# Sequence changes in a nanobody against a BMC domain-containing protein from Lutispora

The target was a BMC domain-containing protein from Lutispora, and the binder was a nanobody, with residues numbered sequentially along each chain.

Target sequence: MAGGALGLIEVVGLTTALAALDAACKNADVRLVGCEKVIGVDKAISITIEIAGQVAAVQSSVEAGEIAAKKVGKVIAVHVIPRPHEELEQIFMKFEEKYNQILLDNKIEEEK

Starting nanobody, the first reference: EVQLVESGGGLVQAGGSLRLSCVASGITVSDSSIAWYRQPPGNERDWVATIGPKFLLYADSVKGRFTVSRDNAKNTLYLQMNSLEPEDTATYYCWDISTFIWGQGTLVTVSS

Predicted structure:
């Protein structure tokens, strides 16, 4: 199965989202490519964690993230969306450009 | 047994800076996903920032003012807080995502 995928884990609450993200990233070779939040009328927060990688890695990591999230709170939905590898490379580059300053600062401080 | 100990809190004038420490034992901070949360007086805990092996995220309210870093030799996480505002007054906690262990907290008071 050549190619990659985009994995989505939609949960209620940031703490639940962080649990999902931690488990997903530790499970397989995937990378965070987005974190979108919506604050509802009742002040509940719906958060979608977006990860990308090869199809098998994303499938496994979405499953692991969902399991971890359910131990903490409510999971609304999970999705694995196949994507051509070329599209994923563009997504990776856009995400790295958006968060490059944060990653660079972290590396500099660790070297000191 | 995982333990997290925060320190560095105190009274500071608005516009000032303060650095908090979170010393970990029972886990290795470089392999861990650890979050900073804060609890303003009379309110719920709010997420501040999270550092993991593959990501570093900040709440919008602190982005550009707060910086998270690690000192792996000391197994310690830092929260550098600049341009402090009275709204930053809270007890600050670190939290290890995989074990759900919280520190005891350190109080930060920002006066106008």
């Amino acid at each position: 199965m050549a190619g990659g995928a985009l994995g989505l884990i939609e949960v209620v609450g940031l703490t639940t989202a962080l649990a999902a993200l931690d488990a997903a990233c530790k499970n397989a070779d995937v990378r965070l490519v987005g974190c979108e939040k919506v604050i509802g009328v009742d002040k509940a927060i719906s958060i979608t964690i977006e990860i990308a990688g090869q199809v098998a890695a994303v499938q496994s990591s979405v499953e692991a993230g969902e399991i971890a999230a359910k131990k903490v709170g409510k999971v609304i939905a999970v999705h694995v969306i196949p994507r051509p590898h070329e599209e994923l490379e563009q997504i990776f580059m856009k995400f790295e450009e958006k968060y490059n300053q944060i990653l660079l600062d972290n590396k500099i401080e660790e070297e000191k | 047994e995982v333990q997290l100990v925060e320190s560095g809190g105190g009274l500071v004038q608005a516009g000032g800076s303060l650095r908090l420490s979170c010393v970990a034992s029972g886990i290795t901070v470089s392999d861990s996903s650890i979050a900073w949360y804060r609890q303003p007086p009379g309110n719920e805990r709010d997420w501040v920032a999270t550092i993991g092996p593959k990501f570093l995220l900040y709440a919008d309210s602190v982005k550009g003012r707060f910086t998270v870093s690690r000192d792996n030799a000391k197994n310690t996480l830092y929260l550098q807080m600049n341009s402090l505002e009275p709204e930053d007054t809270a007890t600050y906690y670190c939290w290890d995502i995989s074990t759900f262990i919280w520190g005891q907290g350190t109080l930060v008071t920002v006066s106008s």

All structures and effects below were computed by a structure prediction model, not measured, and may not reflect real binding.

1. Owing to K54N/Y58W/I97V, the complex was predicted to strengthen relative to the reference. Positions 54 and 58 lie in CDR2, and 97 in CDR3. K54 had hydrogen-bonded to the target backbone at C25 and A28; N54 bonded instead to the backbone of V30 and rested against C25. W58 touched I102 only lightly, where Y58 had packed firmly. V97 kept L18 and D22 but gave up A19. The binder also shifted and lost the hydrogen bond from Y37 to target T15. The shorter, uncharged N54 possibly suited this site better, but the three effects cannot be separated. All three substitutions were carried forward.

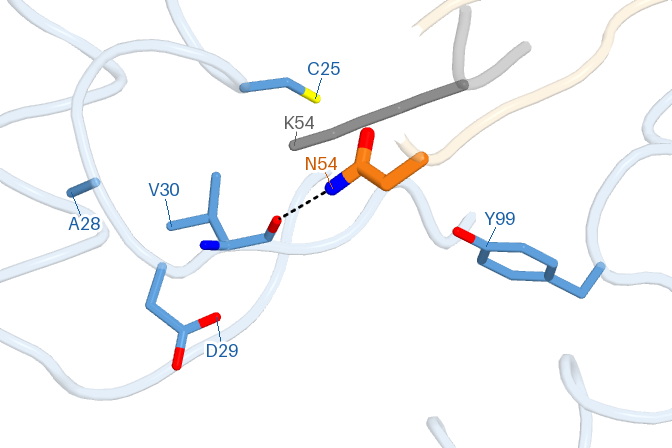
Close-up of K54N, with the old side chain in gray, the new one in orange and target residues C25, A28, D29, V30 and Y99 in blue. Here and below, any dashes link polar atoms that lie close in one sampled model; the description keeps to bonds found in a majority of the models.

2. Where D31T/S33R was made in the new reference, this binder's affinity was predicted to slip severely. Both positions are in CDR1. D31 had only grazed target K26, whereas S33 had hydrogen-bonded to D22 and packed against it. The model could not place the mutant reliably, so its contacts are unknown. R33 is far larger than serine, and its bulk may not have fitted beside D22, even though the charges are opposite. The reference was unchanged.

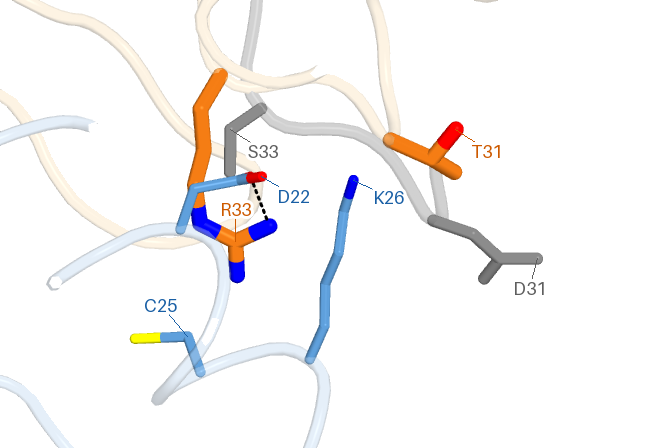
Close-up of S33R and D31T near target residues D22, C25 and K26.

3. Binding affinity following S33G/A59D/V97R turned out much lower in the prediction. S33 had supplied the hydrogen bond to target D22, which glycine, having no side chain beyond hydrogen, could not replace. A59, in CDR2, had made no lasting contact. V97, in CDR3, had packed on L18 and D22. No dependable placement was obtained for the mutant. A likely contributor was the long, charged R97 replacing a small hydrophobic residue beside L18, although the substitutions were not tested apart. The reference stood.

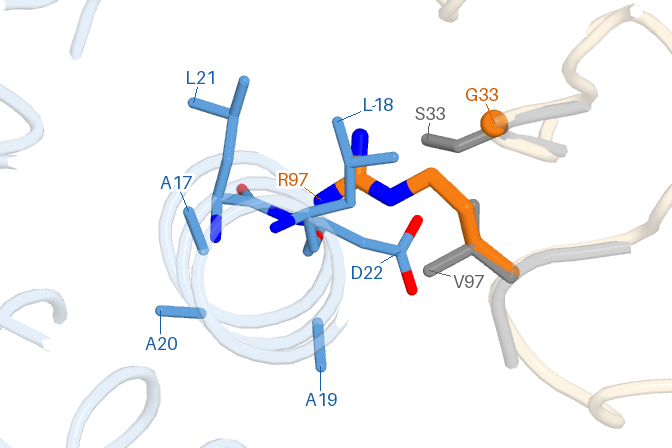
Close-up of V97R and S33G, with the mutant laid onto the earlier pose, near target residues A17, L18, A19, A20, L21 and D22.

4. With N54V/L57F, the binder was predicted to hold the target much less firmly. Both residues are in CDR2. N54 had hydrogen-bonded to the backbone of V30 and packed on C25, while L57 had packed on L32, a strand residue of the target. The mutant's position was too uncertain to read new contacts. Valine's side chain cannot form hydrogen bonds, so the link to V30 was probably lost; the larger F57 may have added to the penalty. Neither substitution was kept.

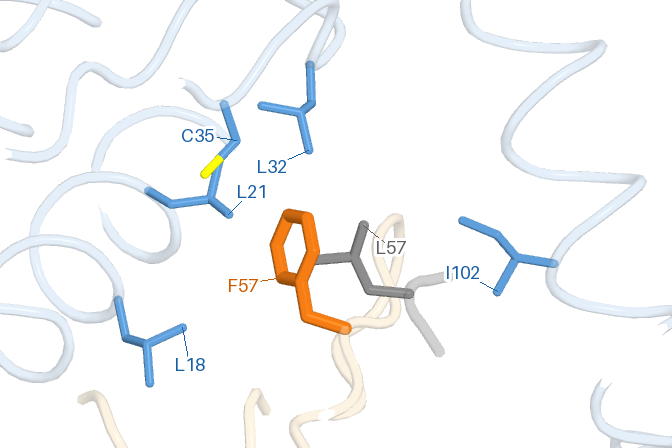
Close-up of L57F near target residues L18, L21, L32, C35 and I102.

5. Against the running best, D31E/F55P was predicted to lose heavily on binding. E31, in CDR1, made no lasting contact, where D31 had brushed K26. In CDR2, F55 had packed on L21, C25 and L32; P55 met only Y99. The binder moved, and Y37 regained its hydrogen bond to T15 while W95 reached L18. In exchange, S33 no longer packed on D22, T50 left L18 and N54 left C25. The small, non-aromatic P55 probably could not fill the space F55 had occupied. The reference was retained.

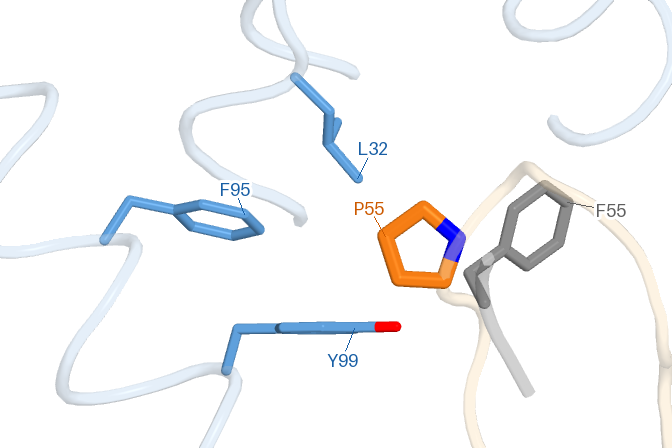
Close-up of F55P, with the old binder laid onto the new pose, near target residues L32, F95 and Y99.

6. Owing to L57V/S98Y, the complex was predicted to weaken sharply. L57, in CDR2, had packed on target L32. S98, in CDR3, had lightly touched D22 and K26. The mutant had no trustworthy placement, so its contacts could not be compared. V57 is only slightly smaller than leucine, whereas Y98 is much bulkier than serine and may have crowded the D22 and K26 side of the interface. The pair was not separated, and the reference did not change.

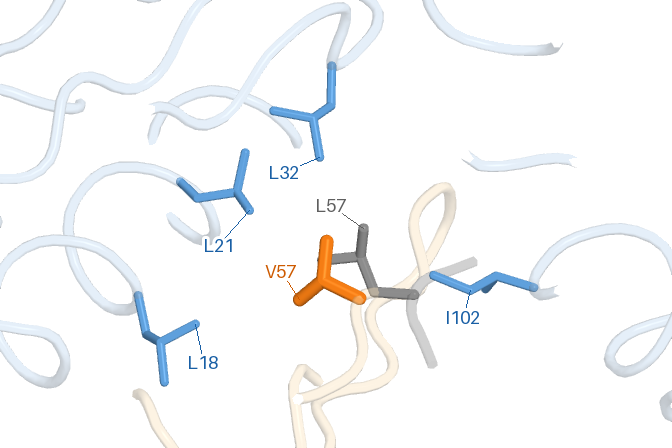
Close-up of L57V near target residues L18, L21, L32 and I102.

7. Where S32A/L57I was made, this binder's affinity was predicted to climb. Position 32 is in CDR1, and A32 touched target K26 as lightly as S32 had. In CDR2, L57 had packed on L32; I57 instead made loose contacts with L18, L21 and L32. These contacts do not explain the gain, since one was unchanged and the other became broader but weaker. Both substitutions entered the reference.

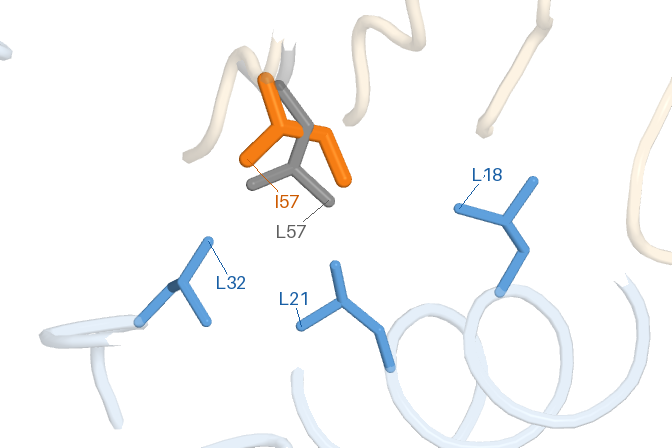
Close-up of L57I, with the old binder laid onto the new pose, near target residues L18, L21 and L32.

8. Binding affinity following N54D/F100H turned out much lower in the prediction. D54 held no lasting contact, where N54 had bonded to the backbone of V30 and packed on C25. In CDR3, F100 had packed on T15 and V72; H100 only brushed V72. The binder shifted, and framework residue S69 left target E109. Histidine is more polar than phenylalanine and probably suited hydrophobic V72 less well, but the share owed to each substitution is unknown. The reference remained as it was.

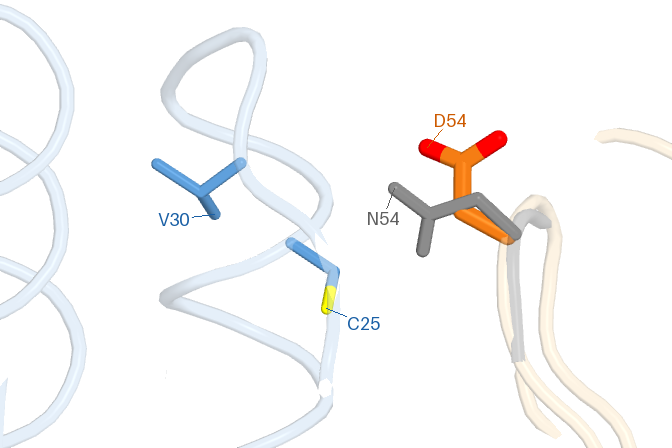
Close-up of N54D, with the old binder laid onto the new pose, near target residues C25 and V30.

9. With F55Q/L56R, the binder was predicted to hold the target much less firmly. These CDR2 neighbors had both made hydrophobic contacts, F55 with L21, C25 and L32, and L56 with I102. The model gave no reliable pose for the mutant. The likely problem was polarity: an uncharged polar side chain and a positively charged one replaced two hydrophobic groups facing a largely hydrophobic surface. Neither was carried forward.

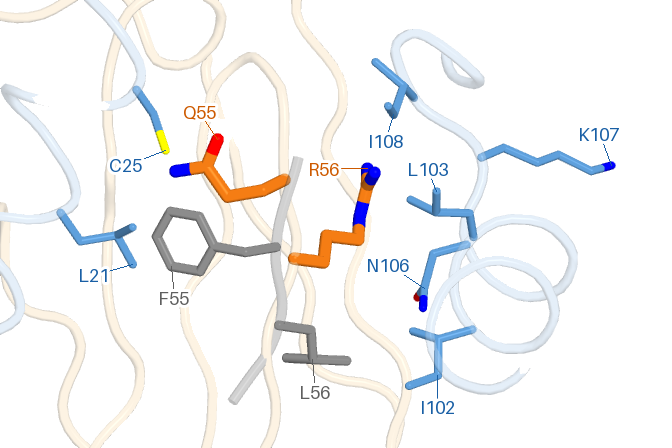
Close-up of F55Q and L56R near target residues L21, C25, I102, L103, N106, K107 and I108.

10. Against the running best, T50M/I57W was predicted to lose heavily on binding. T50, in CDR2, had packed on target L18, and I57 had loosely touched L18, L21 and L32. The mutant's contacts could not be read with confidence. Both new side chains are hydrophobic but larger, so crowding around L18 is a plausible reason. The reference was kept.

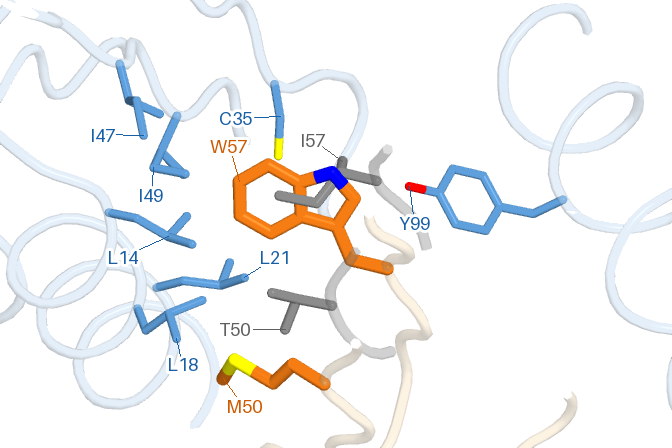
Close-up of I57W and T50M near target residues L14, L18, L21, C35, I47, I49 and Y99.

11. Owing to N54F/F55Q/S98Q, the complex was predicted to weaken sharply. N54 had bonded to the V30 backbone and packed on C25, F55 had covered L21, C25 and L32, and S98 had grazed D22 and K26. No firm placement emerged for the mutant. The first two substitutions put an aromatic ring at 54 and a polar chain at 55, probably a poor exchange for both sites. The contribution of S98Q is unclear. The reference was unaltered.

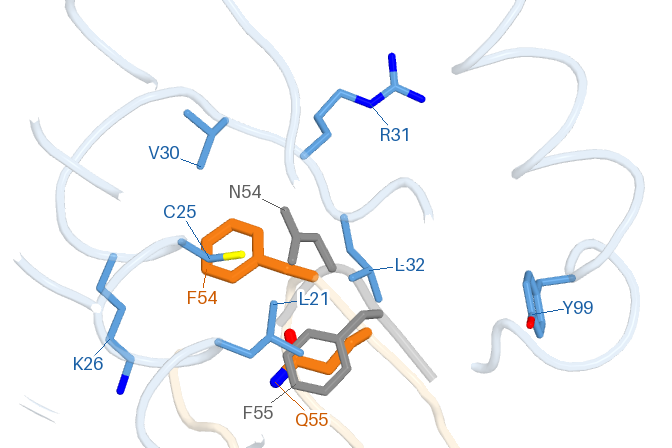
Close-up of F55Q and N54F near target residues L21, C25, K26, V30, R31, L32 and Y99.

12. Where N54K/S98A was made, this binder's affinity was predicted to slip, though less than in the severe losses. K54 still packed on C25 and hydrogen-bonded to the backbone of both C25 and V30, one bond more than N54 had made. A98 touched D22 and K26 as lightly as S98 had. S69 lost its contact with E109. The contacts at the two changed positions do not account for the decline. The reference stayed in place.

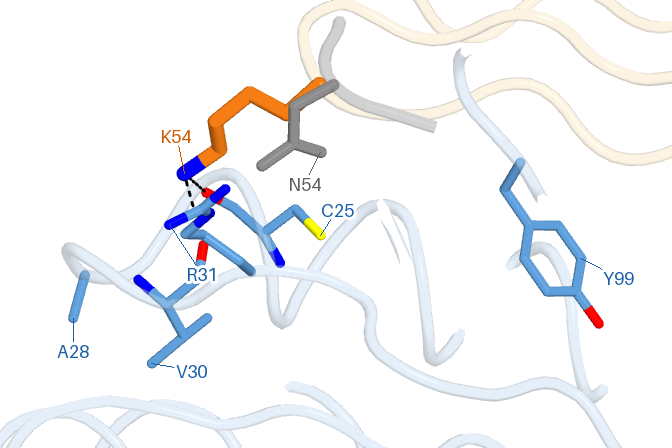
Close-up of N54K near target residues C25, A28, V30, R31 and Y99.

13. Binding affinity following A32S/N54D/F55N turned out much lower in the prediction. A32 had made only a light contact with K26, whereas N54 had engaged V30 and C25, and F55 had packed on L21, C25 and L32. The mutant could not be positioned reliably. N55 is smaller and more polar than phenylalanine, so it probably served this hydrophobic patch poorly; the effects of the other two substitutions remain mixed with it. None was retained.

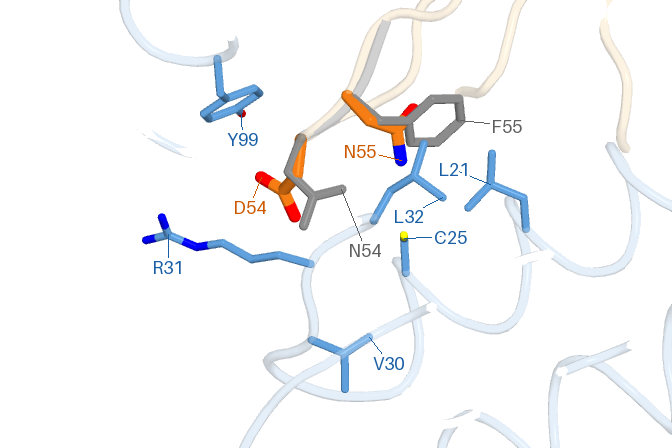
Close-up of F55N and N54D, with the mutant laid onto the earlier pose, near target residues L21, C25, V30, R31, L32 and Y99.

14. With D31Y/P53I, the binder was predicted to hold the target more firmly. In CDR1, Y31 packed on K26, which D31 had only grazed. In CDR2, I53 packed on C25, where P53 had made no lasting contact. S69 again lost its contact with E109. The two larger side chains probably helped by covering more of the target, though their separate shares are unknown. Both substitutions joined the reference.

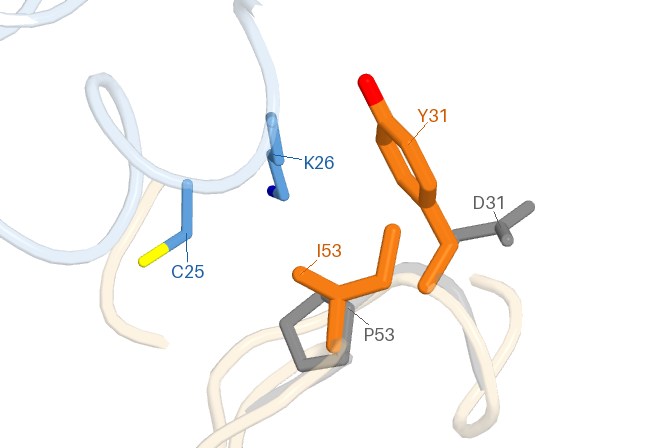
Close-up of P53I and D31Y, with the old binder laid onto the new pose, near target residues C25 and K26.

15. Against the running best, F55V/L56W was predicted to lose heavily on binding. F55 had packed on L21, C25 and L32, and L56 on L103. The mutant's pose was not dependable. Both replacements are hydrophobic, so polarity was not the issue; size is the likelier one, with V55 too small to replace the ring and W56 much larger than leucine. The reference persisted.

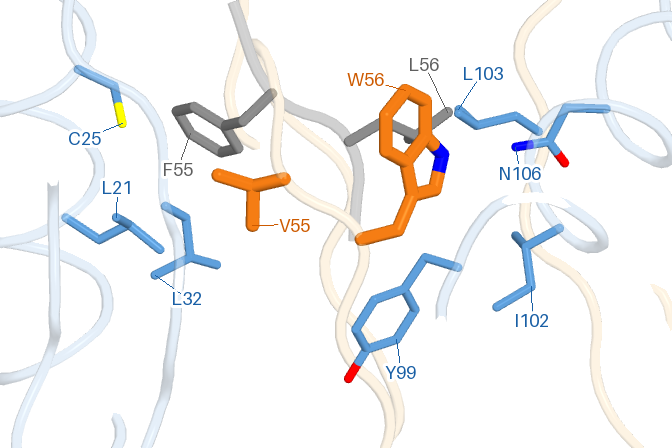
Close-up of F55V and L56W near target residues L21, C25, L32, Y99, I102, L103 and N106.

16. Owing to F55Y/L56I, the complex was predicted to weaken, though not drastically. Y55 kept the contacts with L21, C25 and L32, and the backbone of Y31 gained a hydrogen bond to K26. I56, however, packed on N106 rather than L103. Exchanging a hydrophobic partner for a polar one may have cost affinity, but a penalty from the added hydroxyl of Y55 cannot be excluded. Neither substitution was adopted.

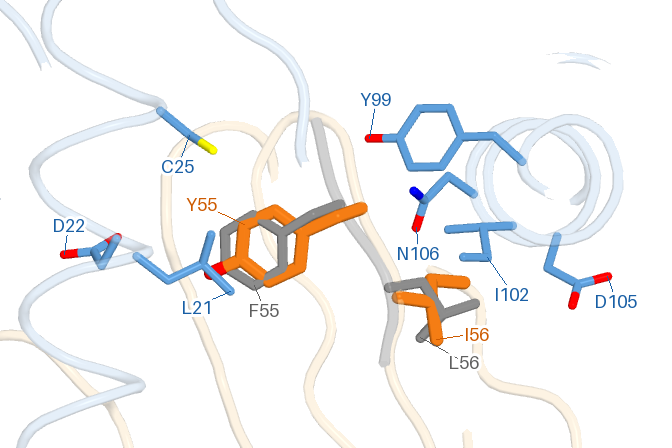
Close-up of F55Y and L56I, with the old binder laid onto the new pose, near target residues L21, D22, C25, Y99, I102, D105 and N106.

The best design was therefore the mutant from paragraph 14, carrying D31Y/S32A/P53I/K54N/L57I/Y58W/I97V. It was predicted to bind far better than the starting nanobody.

Final nanobody: EVQLVESGGGLVQAGGSLRLSCVASGITVSYASIAWYRQPPGNERDWVATIGINFLIWADSVKGRFTVSRDNAKNTLYLQMNSLEPEDTATYYCWDVSTFIWGQGTLVTVSS

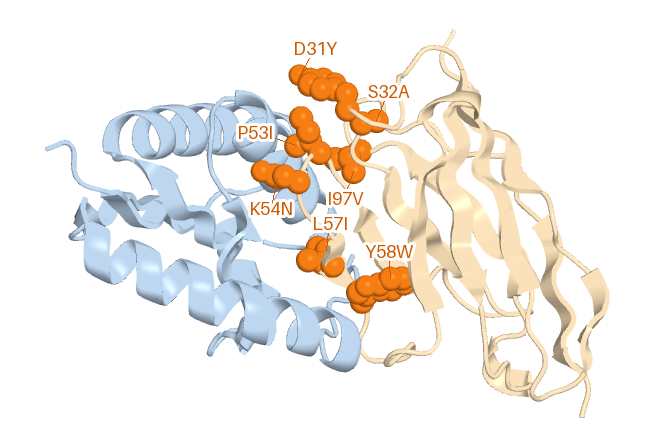
The whole final complex, with the target in pale blue, the binder in pale orange and the side chains that differ from the start as orange spheres.

**What this target wants from a binder**

The predictions favor a mostly hydrophobic CDR2 surface with a few small polar anchors. Every mutant combined substitutions, so these preferences concern positions, not proven single effects.

At 55, phenylalanine is favored against L21, C25 and L32: proline, glutamine, asparagine, valine and tyrosine all appeared in losing mutants, with tyrosine's loss the mildest. At 56, leucine is favored near I102 and L103; arginine, tryptophan and isoleucine fared worse, but always alongside a change at 55. At 54, asparagine is favored for its hydrogen bond to the V30 backbone and its contact with C25. Aspartate, valine and phenylalanine accompanied large losses, and lysine a smaller one.

Position 57 seems to want isoleucine, with phenylalanine, valine and tryptophan best avoided. Isoleucine at 53 and tyrosine at 31 arrived together in a gain, covering C25 and K26. Serine at 33 should stay, given its hydrogen bond to D22, and valine at 97 suits L18 and D22, whereas arginine at either position accompanied a large loss. Threonine at 50 and phenylalanine at 100 are also best kept, on the evidence of one combined mutant each. Serine at 98 is a tentative choice, since its replacements were never tested alone.